Engineer: The target is a metal-binding protein from Haloferax: MKKNELIHLHTLLVEIGGEYLEAGVASRDDLQPYYQLDIGPVALRCSRDDHEYAVRTLMTALAVCAAHDLGRDPTEVPGQHLLRDDATTRSTDQRVTSH

The starting minibinder, 94 residues long, is: PPKKLTRRQIGRAERWHRRGSRLIRRIERALRRDPDGDELLAFMLLTLQYSGPRARQIIDAAQAGRLDPDVDAEDVFGLFRDLIRAAERVLRAR

Modelled complex:
């Protein structure tokens, strides 16, 4: 997808996330892997790939919440490694972290 | 005064709900053909499957005169419409 298309999708996902939070389908803790990226939809300084990573992370977090709410197996959601703490530090010694 | 939806608003929401239901079946078929393919389509399927019943719930509540005044029905319908349009674009680009 082009950068501008990813930004439009990113914006839509943030709005859907707001609905999930309001409905109680998601909590802020469920969305924390997205928030800690500090990549918002209007982050003009961020590359296409940054927006894609943020979109994939937010999508996955929301999809897990949606699956749970629908009574489906959340492990069916692809990309859940993006939601784990080790996604950012898995290439080296885990005891030395970069936060 | 209580917030009410017009017959036109409800009718439009029902048309989008039917369009979303047909789109869900199209995405399911696309994912069966290429199950390794598109994480974005898989996410959009789950989000549509959640959002469709939410939109239906709001339509039914509005028709029964029981719509919670804190619910912004037009916002929910707009998000659902926009999700359908986004998913159709992704499907078309494959």
């Amino acid at each position: 997808m082009k950068k501008n298309e990813l930004i439009h999708l990113h914006t839509l996902l943030v709005e859907i996330g707001g609905e999930y939070l309001e409905a109680g389908v998601a909590s802020r803790d469920d969305l924390q892997p997205y928030y800690q990226l500090d990549i918002g939809p209007v982050a003009l300084r961020c590359s296409r790939d940054d927006h894609e990573y943020a979109v994939r992370t937010l999508m996955t977090a929301l999809a897990v919440c949606a699956a749970h709410d629908l009574g489906r197996d959340p492990t069916e959601v692809p990309g859940q490694h993006l939601l784990r703490d080790d996604a950012t530090t898995r290439s080296t010694d885990q005891r030395v972290t970069s936060h | 005064p209580p917030k009410k939806l017009t017959r036109r608003q409800i009718g439009r929401a029902e048309r989008w709900h039917r369009r979303g239901s047909r789109l869900i079946r199209r995405i399911e078929r696309a994912l069966r053909r290429d199950p390794d393919g598109d994480e974005l389509l898989a996410f959009m399927l789950l989000t549509l499957q959640y959002s469709g019943p939410r939109a239906r719930q709001i339509i039914d509540a509005a028709q029964a005169g029981r719509l919670d005044p804190d619910v912004d029905a037009e916002d929910v319908f707009g998000l659902f419409r926009d999700l359908i349009r986004a998913a159709e674009r992704v499907l078309r680009a494959r």

Where do they meet?

Analyst: Mostly along the binder's second helix. Its Leu40, Phe43, Leu46 and Thr47 cover a largely nonpolar target surface that includes Ile16, Met59, Leu62 and Ala63, while its Tyr50 rests against target Tyr20 and Val25. The binder's third helix lies over target Leu12 and Glu15. All structures and effects on binding here are computed, reflecting a prediction model's judgment of the interface rather than any measurement.

Engineer: How does a binder with asparagine in place of both Asp70 and Leu83 compare with the start?

Analyst: Its predicted affinity falls short, so the start remains the incumbent. Asp70 sits in a loop without steady target contact, and Leu83, on the third helix, grazes target Leu12 and Ile16. The variant cannot be placed reliably on the target, so contacts cannot explain the loss.

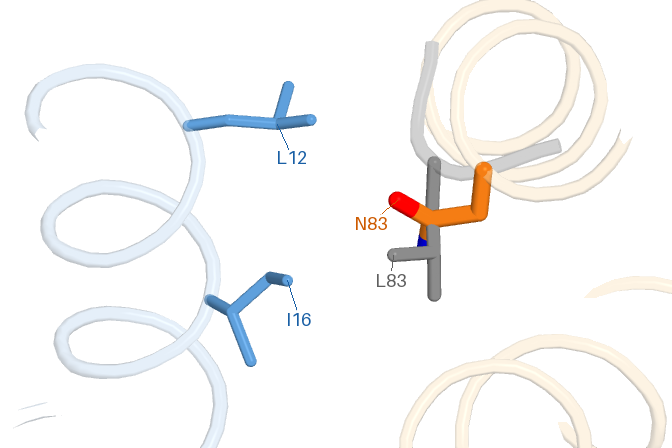
Asparagine (orange) in place of binder Leu83 (gray), with target Leu12 and Ile16 (blue). Throughout, dashed lines are the polar contacts of just the one model drawn; a bond that most other predictions lack is treated as absent in the text.

Engineer: Is isoleucine in place of Leu46, with phenylalanine in place of Leu79, harmful or helpful?

Analyst: Harmful, the prediction says. Leu46 normally meets target Ala63, and Leu79, on the third helix, meets target Glu15. The variant's position is again uncertain, and neither mutation can be blamed alone.

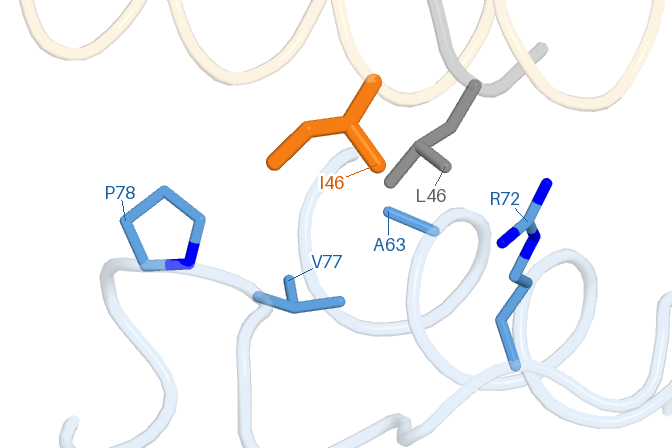
Isoleucine in place of binder Leu46, with target Ala63, Arg72, Val77 and Pro78.

Engineer: Are valine in place of Thr47 and arginine in place of Pro53 likely to make the binder stickier?

Analyst: Yes, it is predicted to be far stickier, and both mutations enter the incumbent. Thr47 lay against target Ile16, whereas valine settles on target Met59, Leu62 and Ala63. Pro53 had no steady contact, whereas arginine touches target Leu70 and forms a salt bridge and a backbone hydrogen bond with target Asp69. Binder Phe43 also shifts from target Leu13, Leu62 and Ala63 toward Pro78. Valine may suit the greasy patch, and removing proline may steady the second helix, but this step cannot divide the credit.

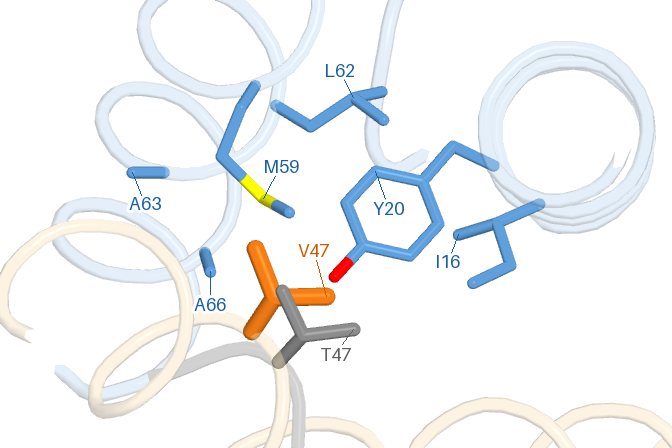
Valine in place of binder Thr47, with target Ile16, Met59, Leu62 and Ala63.

Engineer: Will tyrosine in place of Val76 let the binder engage more strongly?

Analyst: No, less strongly in the model, so valine stays. This third-helix position goes from brushing target Glu19 to resting against it. That added contact does not explain the decline.

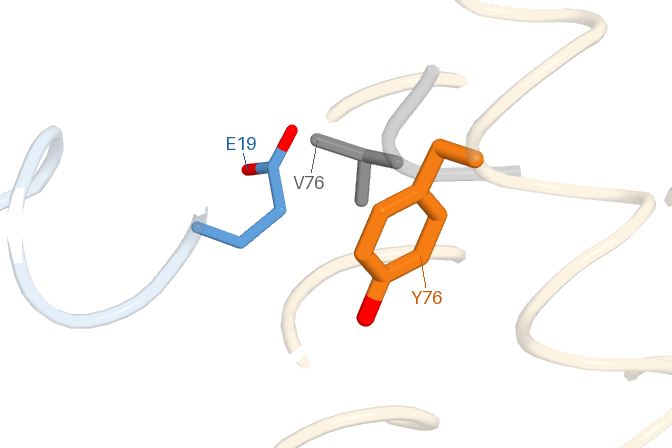
Tyrosine in place of binder Val76, with target Glu19.

Engineer: With methionine in place of Ala42 and phenylalanine in place of Tyr50, would the binder hold more firmly?

Analyst: No, its predicted hold is far weaker. Both second-helix positions keep their partners: target Pro78 for position 42, and target Tyr20, Val25, Ala66, Asp69 and Leu70 for the ring. However, binder Leu46 loses target Ala67, and binder Val47 loses target Met59. Either methionine's bulk or the missing hydroxyl might unseat the helix a little.

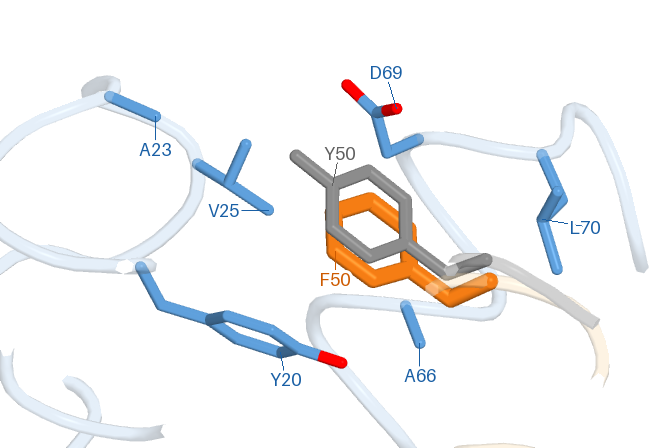
Phenylalanine in place of binder Tyr50, with target Tyr20, Val25, Ala66, Asp69 and Leu70.

Engineer: How does lysine in place of Phe43 compare with the incumbent?

Analyst: It far outperforms it in predicted affinity and becomes the new incumbent. Phenylalanine touched target Met59, Thr60, Pro78 and Gly79. Lysine keeps all but Gly79, adds target Ala63 and Val77, and hydrogen-bonds to Thr60. Its carbon chain plausibly supplies packing while its amine satisfies a polar partner. The gain comes even though binder Glu39 loses its salt bridge to target Arg56.

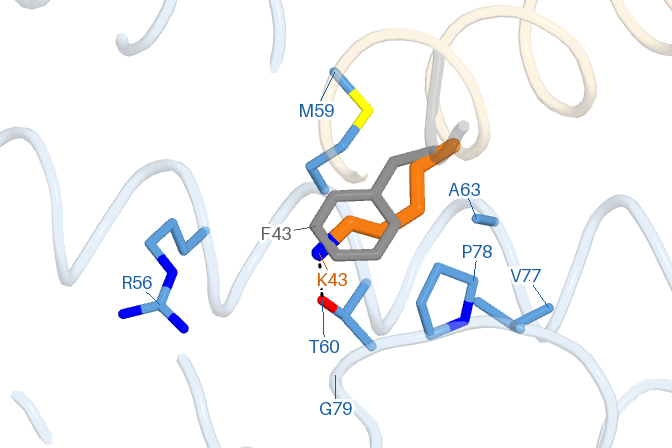
Lysine in place of binder Phe43, with target Met59, Thr60, Ala63, Val77 and Pro78.

Engineer: Does phenylalanine in place of Met44 help or harm?

Analyst: Neither, by the prediction, so methionine stays. This second-helix residue already touches target Met59, and the ring also reaches target Leu9 without evident benefit.

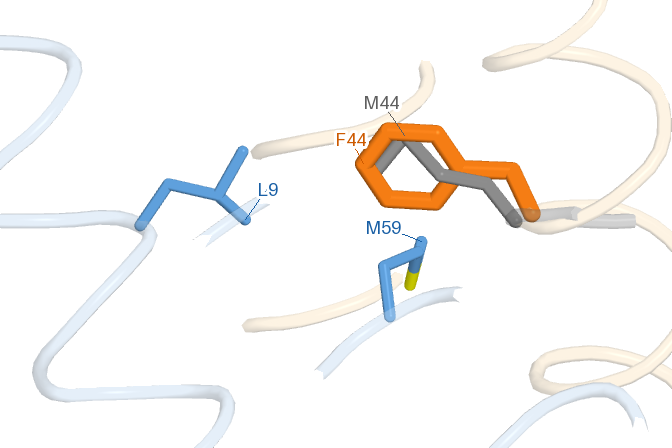
Phenylalanine in place of binder Met44, with target Leu9 and Met59.

Engineer: Is the binder likely to be stickier with tyrosine in place of Asp82 and leucine in place of Ala86?

Analyst: No, it is computed to be far less sticky. On the third helix, Tyr82 keeps aspartate's contact with target Leu12 and removes a negative charge near target Glu15. Leu86 presses on target Leu9, which alanine only skimmed. Both look harmless, so the contacts leave the drop unexplained.

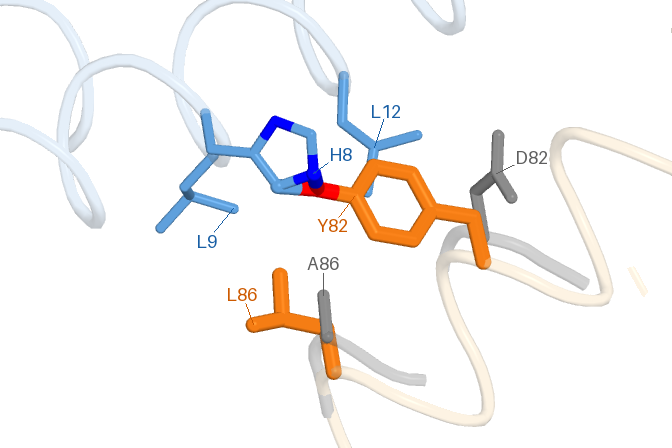
Tyrosine in place of binder Asp82 and leucine in place of Ala86, with target His8, Leu9 and Leu12.

Engineer: Will phenylalanine in place of Leu46 strengthen the engagement?

Analyst: No, the expected strength is about the same. The ring keeps leucine's contacts with target Ala63, Ala67 and Arg72 and adds target Glu76 and Val77. Binder Lys43 meanwhile loses target Ala63 and Val77, so the two side chains may compete for one surface.

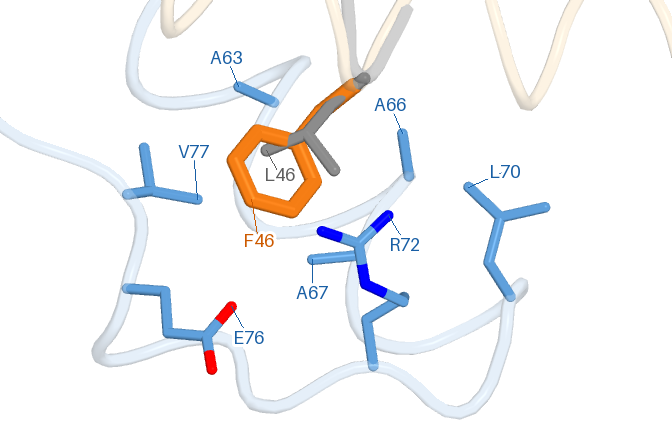
Phenylalanine in place of binder Leu46, with target Ala63, Ala67, Arg72, Glu76 and Val77.

Engineer: Would methionine in place of Val47 and threonine in place of Asp82 give a firmer hold?

Analyst: No, the modelled hold is about as firm as before. Methionine keeps target Leu62 but trades Ala63 for Leu13 and Ile16. Threonine stays on target Leu12 and removes the like charge near target Glu15. Neither is carried forward.

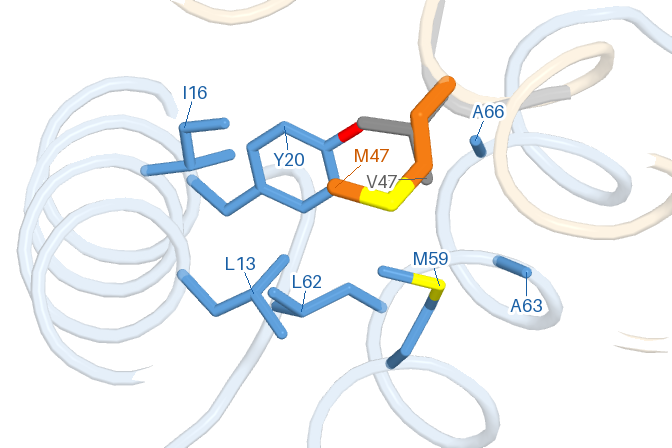
Methionine in place of binder Val47, with target Leu13, Ile16, Leu62 and Ala63.

Engineer: How does methionine in place of Lys43 measure up to the incumbent?

Analyst: It falls short in predicted affinity. Methionine still lies against target Met59, Thr60 and Pro78, but loses Ala63, Val77 and the hydrogen bond to Thr60. Since it is also long and flexible, this suggests that lysine's amine matters.

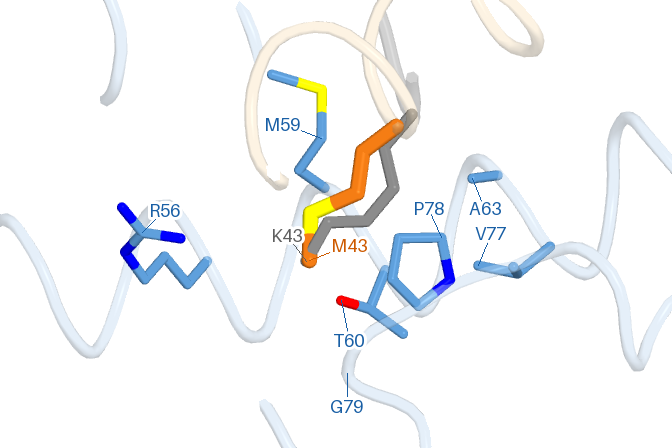
Methionine in place of binder Lys43, with target Met59, Thr60, Ala63, Val77 and Pro78.

Engineer: Is tryptophan in place of Asp82 harmful or helpful?

Analyst: Neither, as modelled. Tryptophan keeps target Leu12 and adds Thr11, while binder Leu79 loses target Ile16. A large ring fits here, which casts suspicion on Leu86 in the earlier pairing with Tyr82, without proving it responsible.

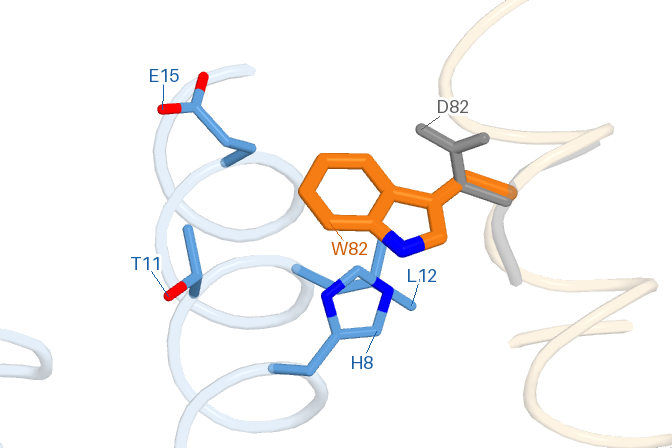
Tryptophan in place of binder Asp82, with target His8, Thr11, Leu12 and Glu15.

Engineer: Are tyrosine in place of His17 and valine in place of Leu46 likely to add stickiness?

Analyst: No, predicted binding is essentially unchanged. Position 17, on the first helix, has no lasting target contact either way. Valine keeps target Ala63 and Ala67 and exchanges Arg72 for Ala66, so a smaller nonpolar side chain seems adequate.

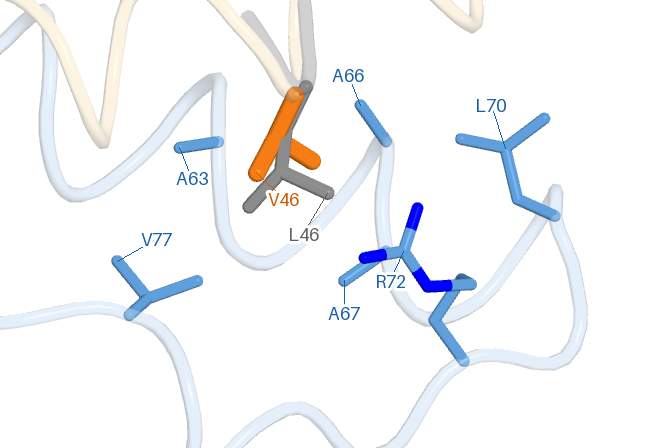
Valine in place of binder Leu46, with target Ala63, Ala66, Ala67 and Arg72.

Engineer: Will glutamine in place of Leu83 and glutamate in place of Arg89 let it engage more strongly?

Analyst: No, about as strongly in the prediction. Glutamine covers target Leu12 and Ile16, as leucine does in the incumbent. Further along the third helix, position 89 gives up its salt bridge with target Glu5, with no apparent net cost for the pair.

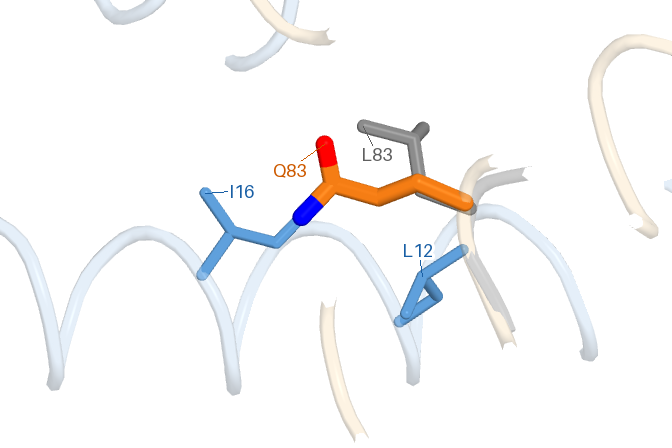
Glutamine in place of binder Leu83, with target Leu12 and Ile16.

Engineer: With glycine in place of Leu46 and alanine in place of Arg89, would it hold more firmly?

Analyst: No, it is expected to hold far less firmly. Glycine loses leucine's packing against target Ala63, Ala67 and Arg72, and only brushes Ala66 and Leu70. Binder Lys43 also loses target Val77. Alanine drops the bridge to target Glu5, but the previous step tolerates that. Glycine is the likelier cause, since it can leave a gap and loosen a helix.

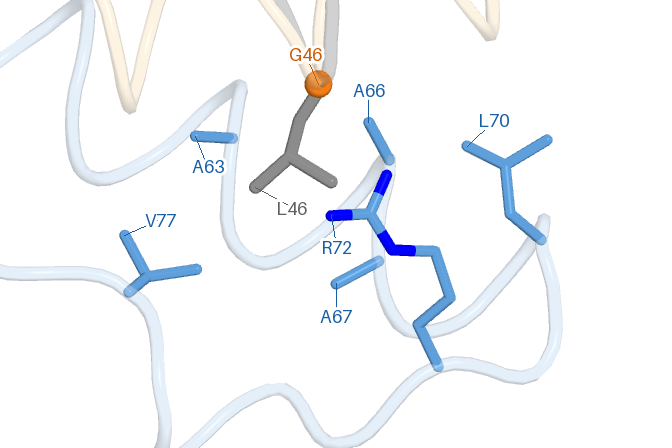
Glycine in place of binder Leu46, with target Ala63, Ala66, Ala67, Leu70 and Arg72.

Engineer: How does alanine in place of Val76 compare with the incumbent?

Analyst: It matches it closely in computed affinity. Valine now rests on target Glu19, which alanine hardly reaches, so that contact seems to contribute little.

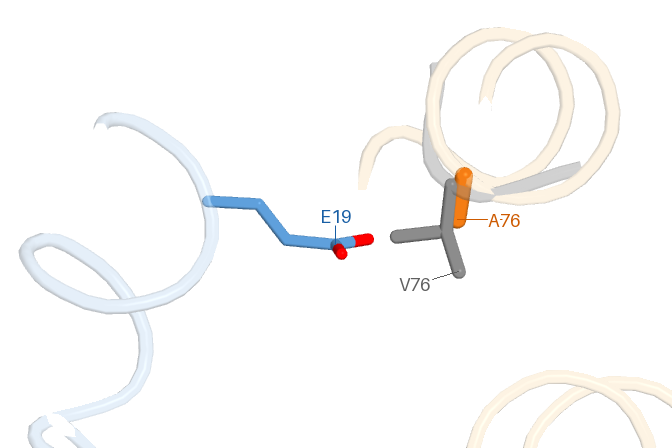
Alanine in place of binder Val76, with target Glu19.

Engineer: Is asparagine in place of Arg89 a help or a harm?

Analyst: Neither, the model indicates. The salt bridge to target Glu5 disappears, this time without an accompanying mutation, so it looks dispensable.

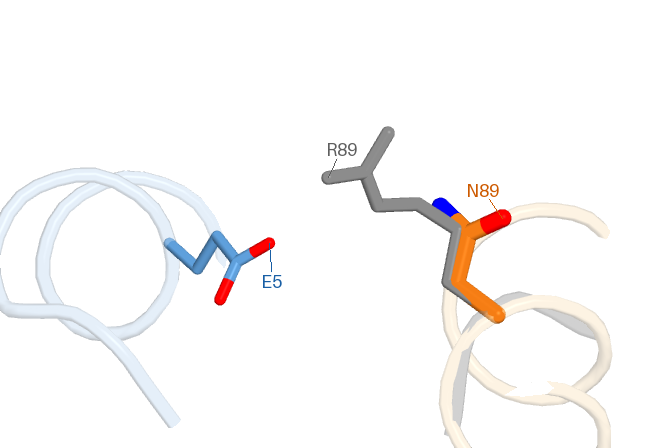
Asparagine in place of binder Arg89, with target Glu5.

Engineer: Are tyrosine in place of Leu40 and valine in place of Lys43 likely to make it stickier?

Analyst: No, it is predicted to be less sticky. Tyrosine keeps target Met59 and adds Val55 and Arg56. Valine retains much of lysine's packing but loses target Val77 and the hydrogen bond to target Thr60. That echoes methionine at position 43, though tyrosine may share the blame.

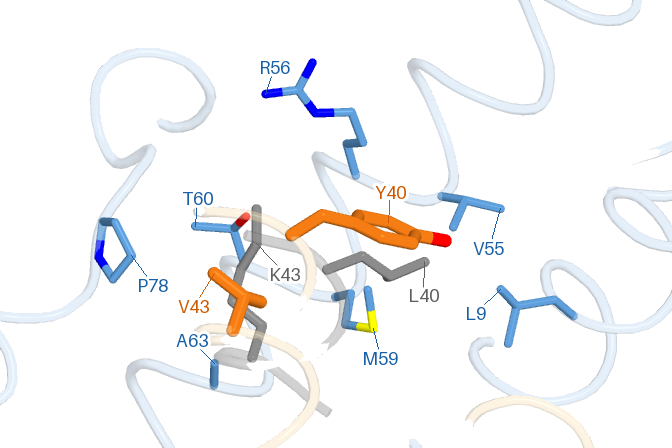
Valine in place of binder Lys43 and tyrosine in place of Leu40, with target Val55, Arg56, Met59 and Thr60.

Engineer: Will methionine in place of Arg53 let the binder engage more strongly?

Analyst: No, predicted binding stays about level, so arginine remains. Both lean on target Leu70. In this incumbent, arginine no longer shows its bonds to target Asp69, which may be why its charge is expendable.

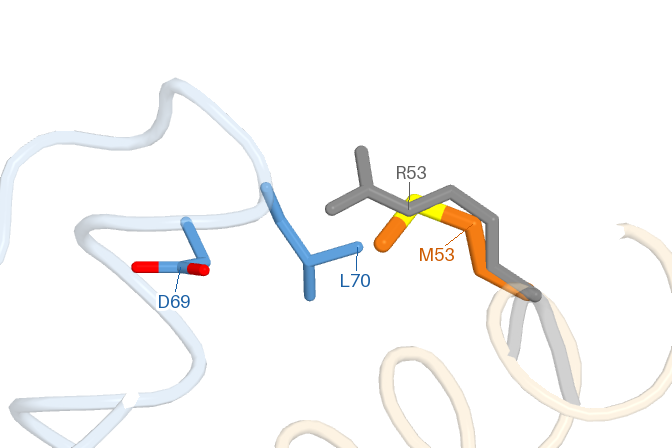
Methionine in place of binder Arg53, with target Asp69 and Leu70.

Engineer: Which design ranks best overall?

Analyst: The one with valine in place of Thr47, arginine in place of Pro53 and lysine in place of Phe43. It is predicted to bind far better than the start, with a confidently modelled interface: PPKKLTRRQIGRAERWHRRGSRLIRRIERALRRDPDGDELLAKMLLVLQYSGRRARQIIDAAQAGRLDPDVDAEDVFGLFRDLIRAAERVLRAR

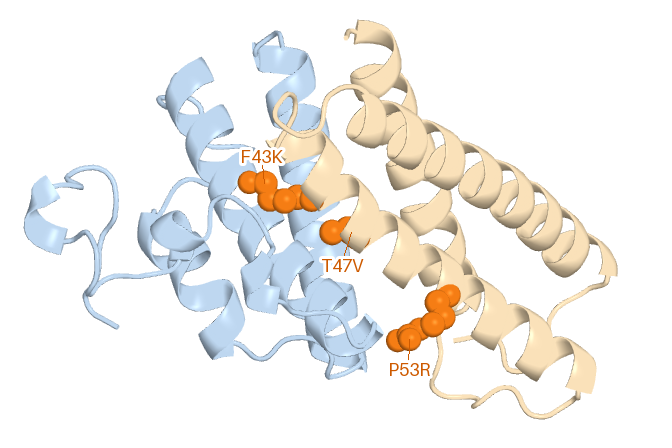
The final complex, with the target pale blue, the binder pale orange and the side chains that differ from the start as orange spheres.

Engineer: What does this target want from a binder?

Analyst: The predictions favor an interface carried by the binder's second helix. At position 43 they favor lysine, which packs along target Met59 and Pro78 and hydrogen-bonds to target Thr60. Position 46 suits a nonpolar side chain over target Ala63 and Ala67, whether leucine, valine or phenylalanine. They also favor valine or methionine at 47, against target Leu62, together with arginine or methionine rather than proline at 53, against target Leu70. Binder Tyr50 is best kept beside target Tyr20 and Val25.

On the third helix, positions 82 and 89 accept varied side chains, and extra contact alone brings no predicted gain. The predictions disfavor purely nonpolar residues at 43 and tyrosine at 76. Judging only from paired mutations, they also warn against glycine at 46, leucine at 86, Met42 with Phe50, Ile46 with Phe79, and asparagine at both 70 and 83.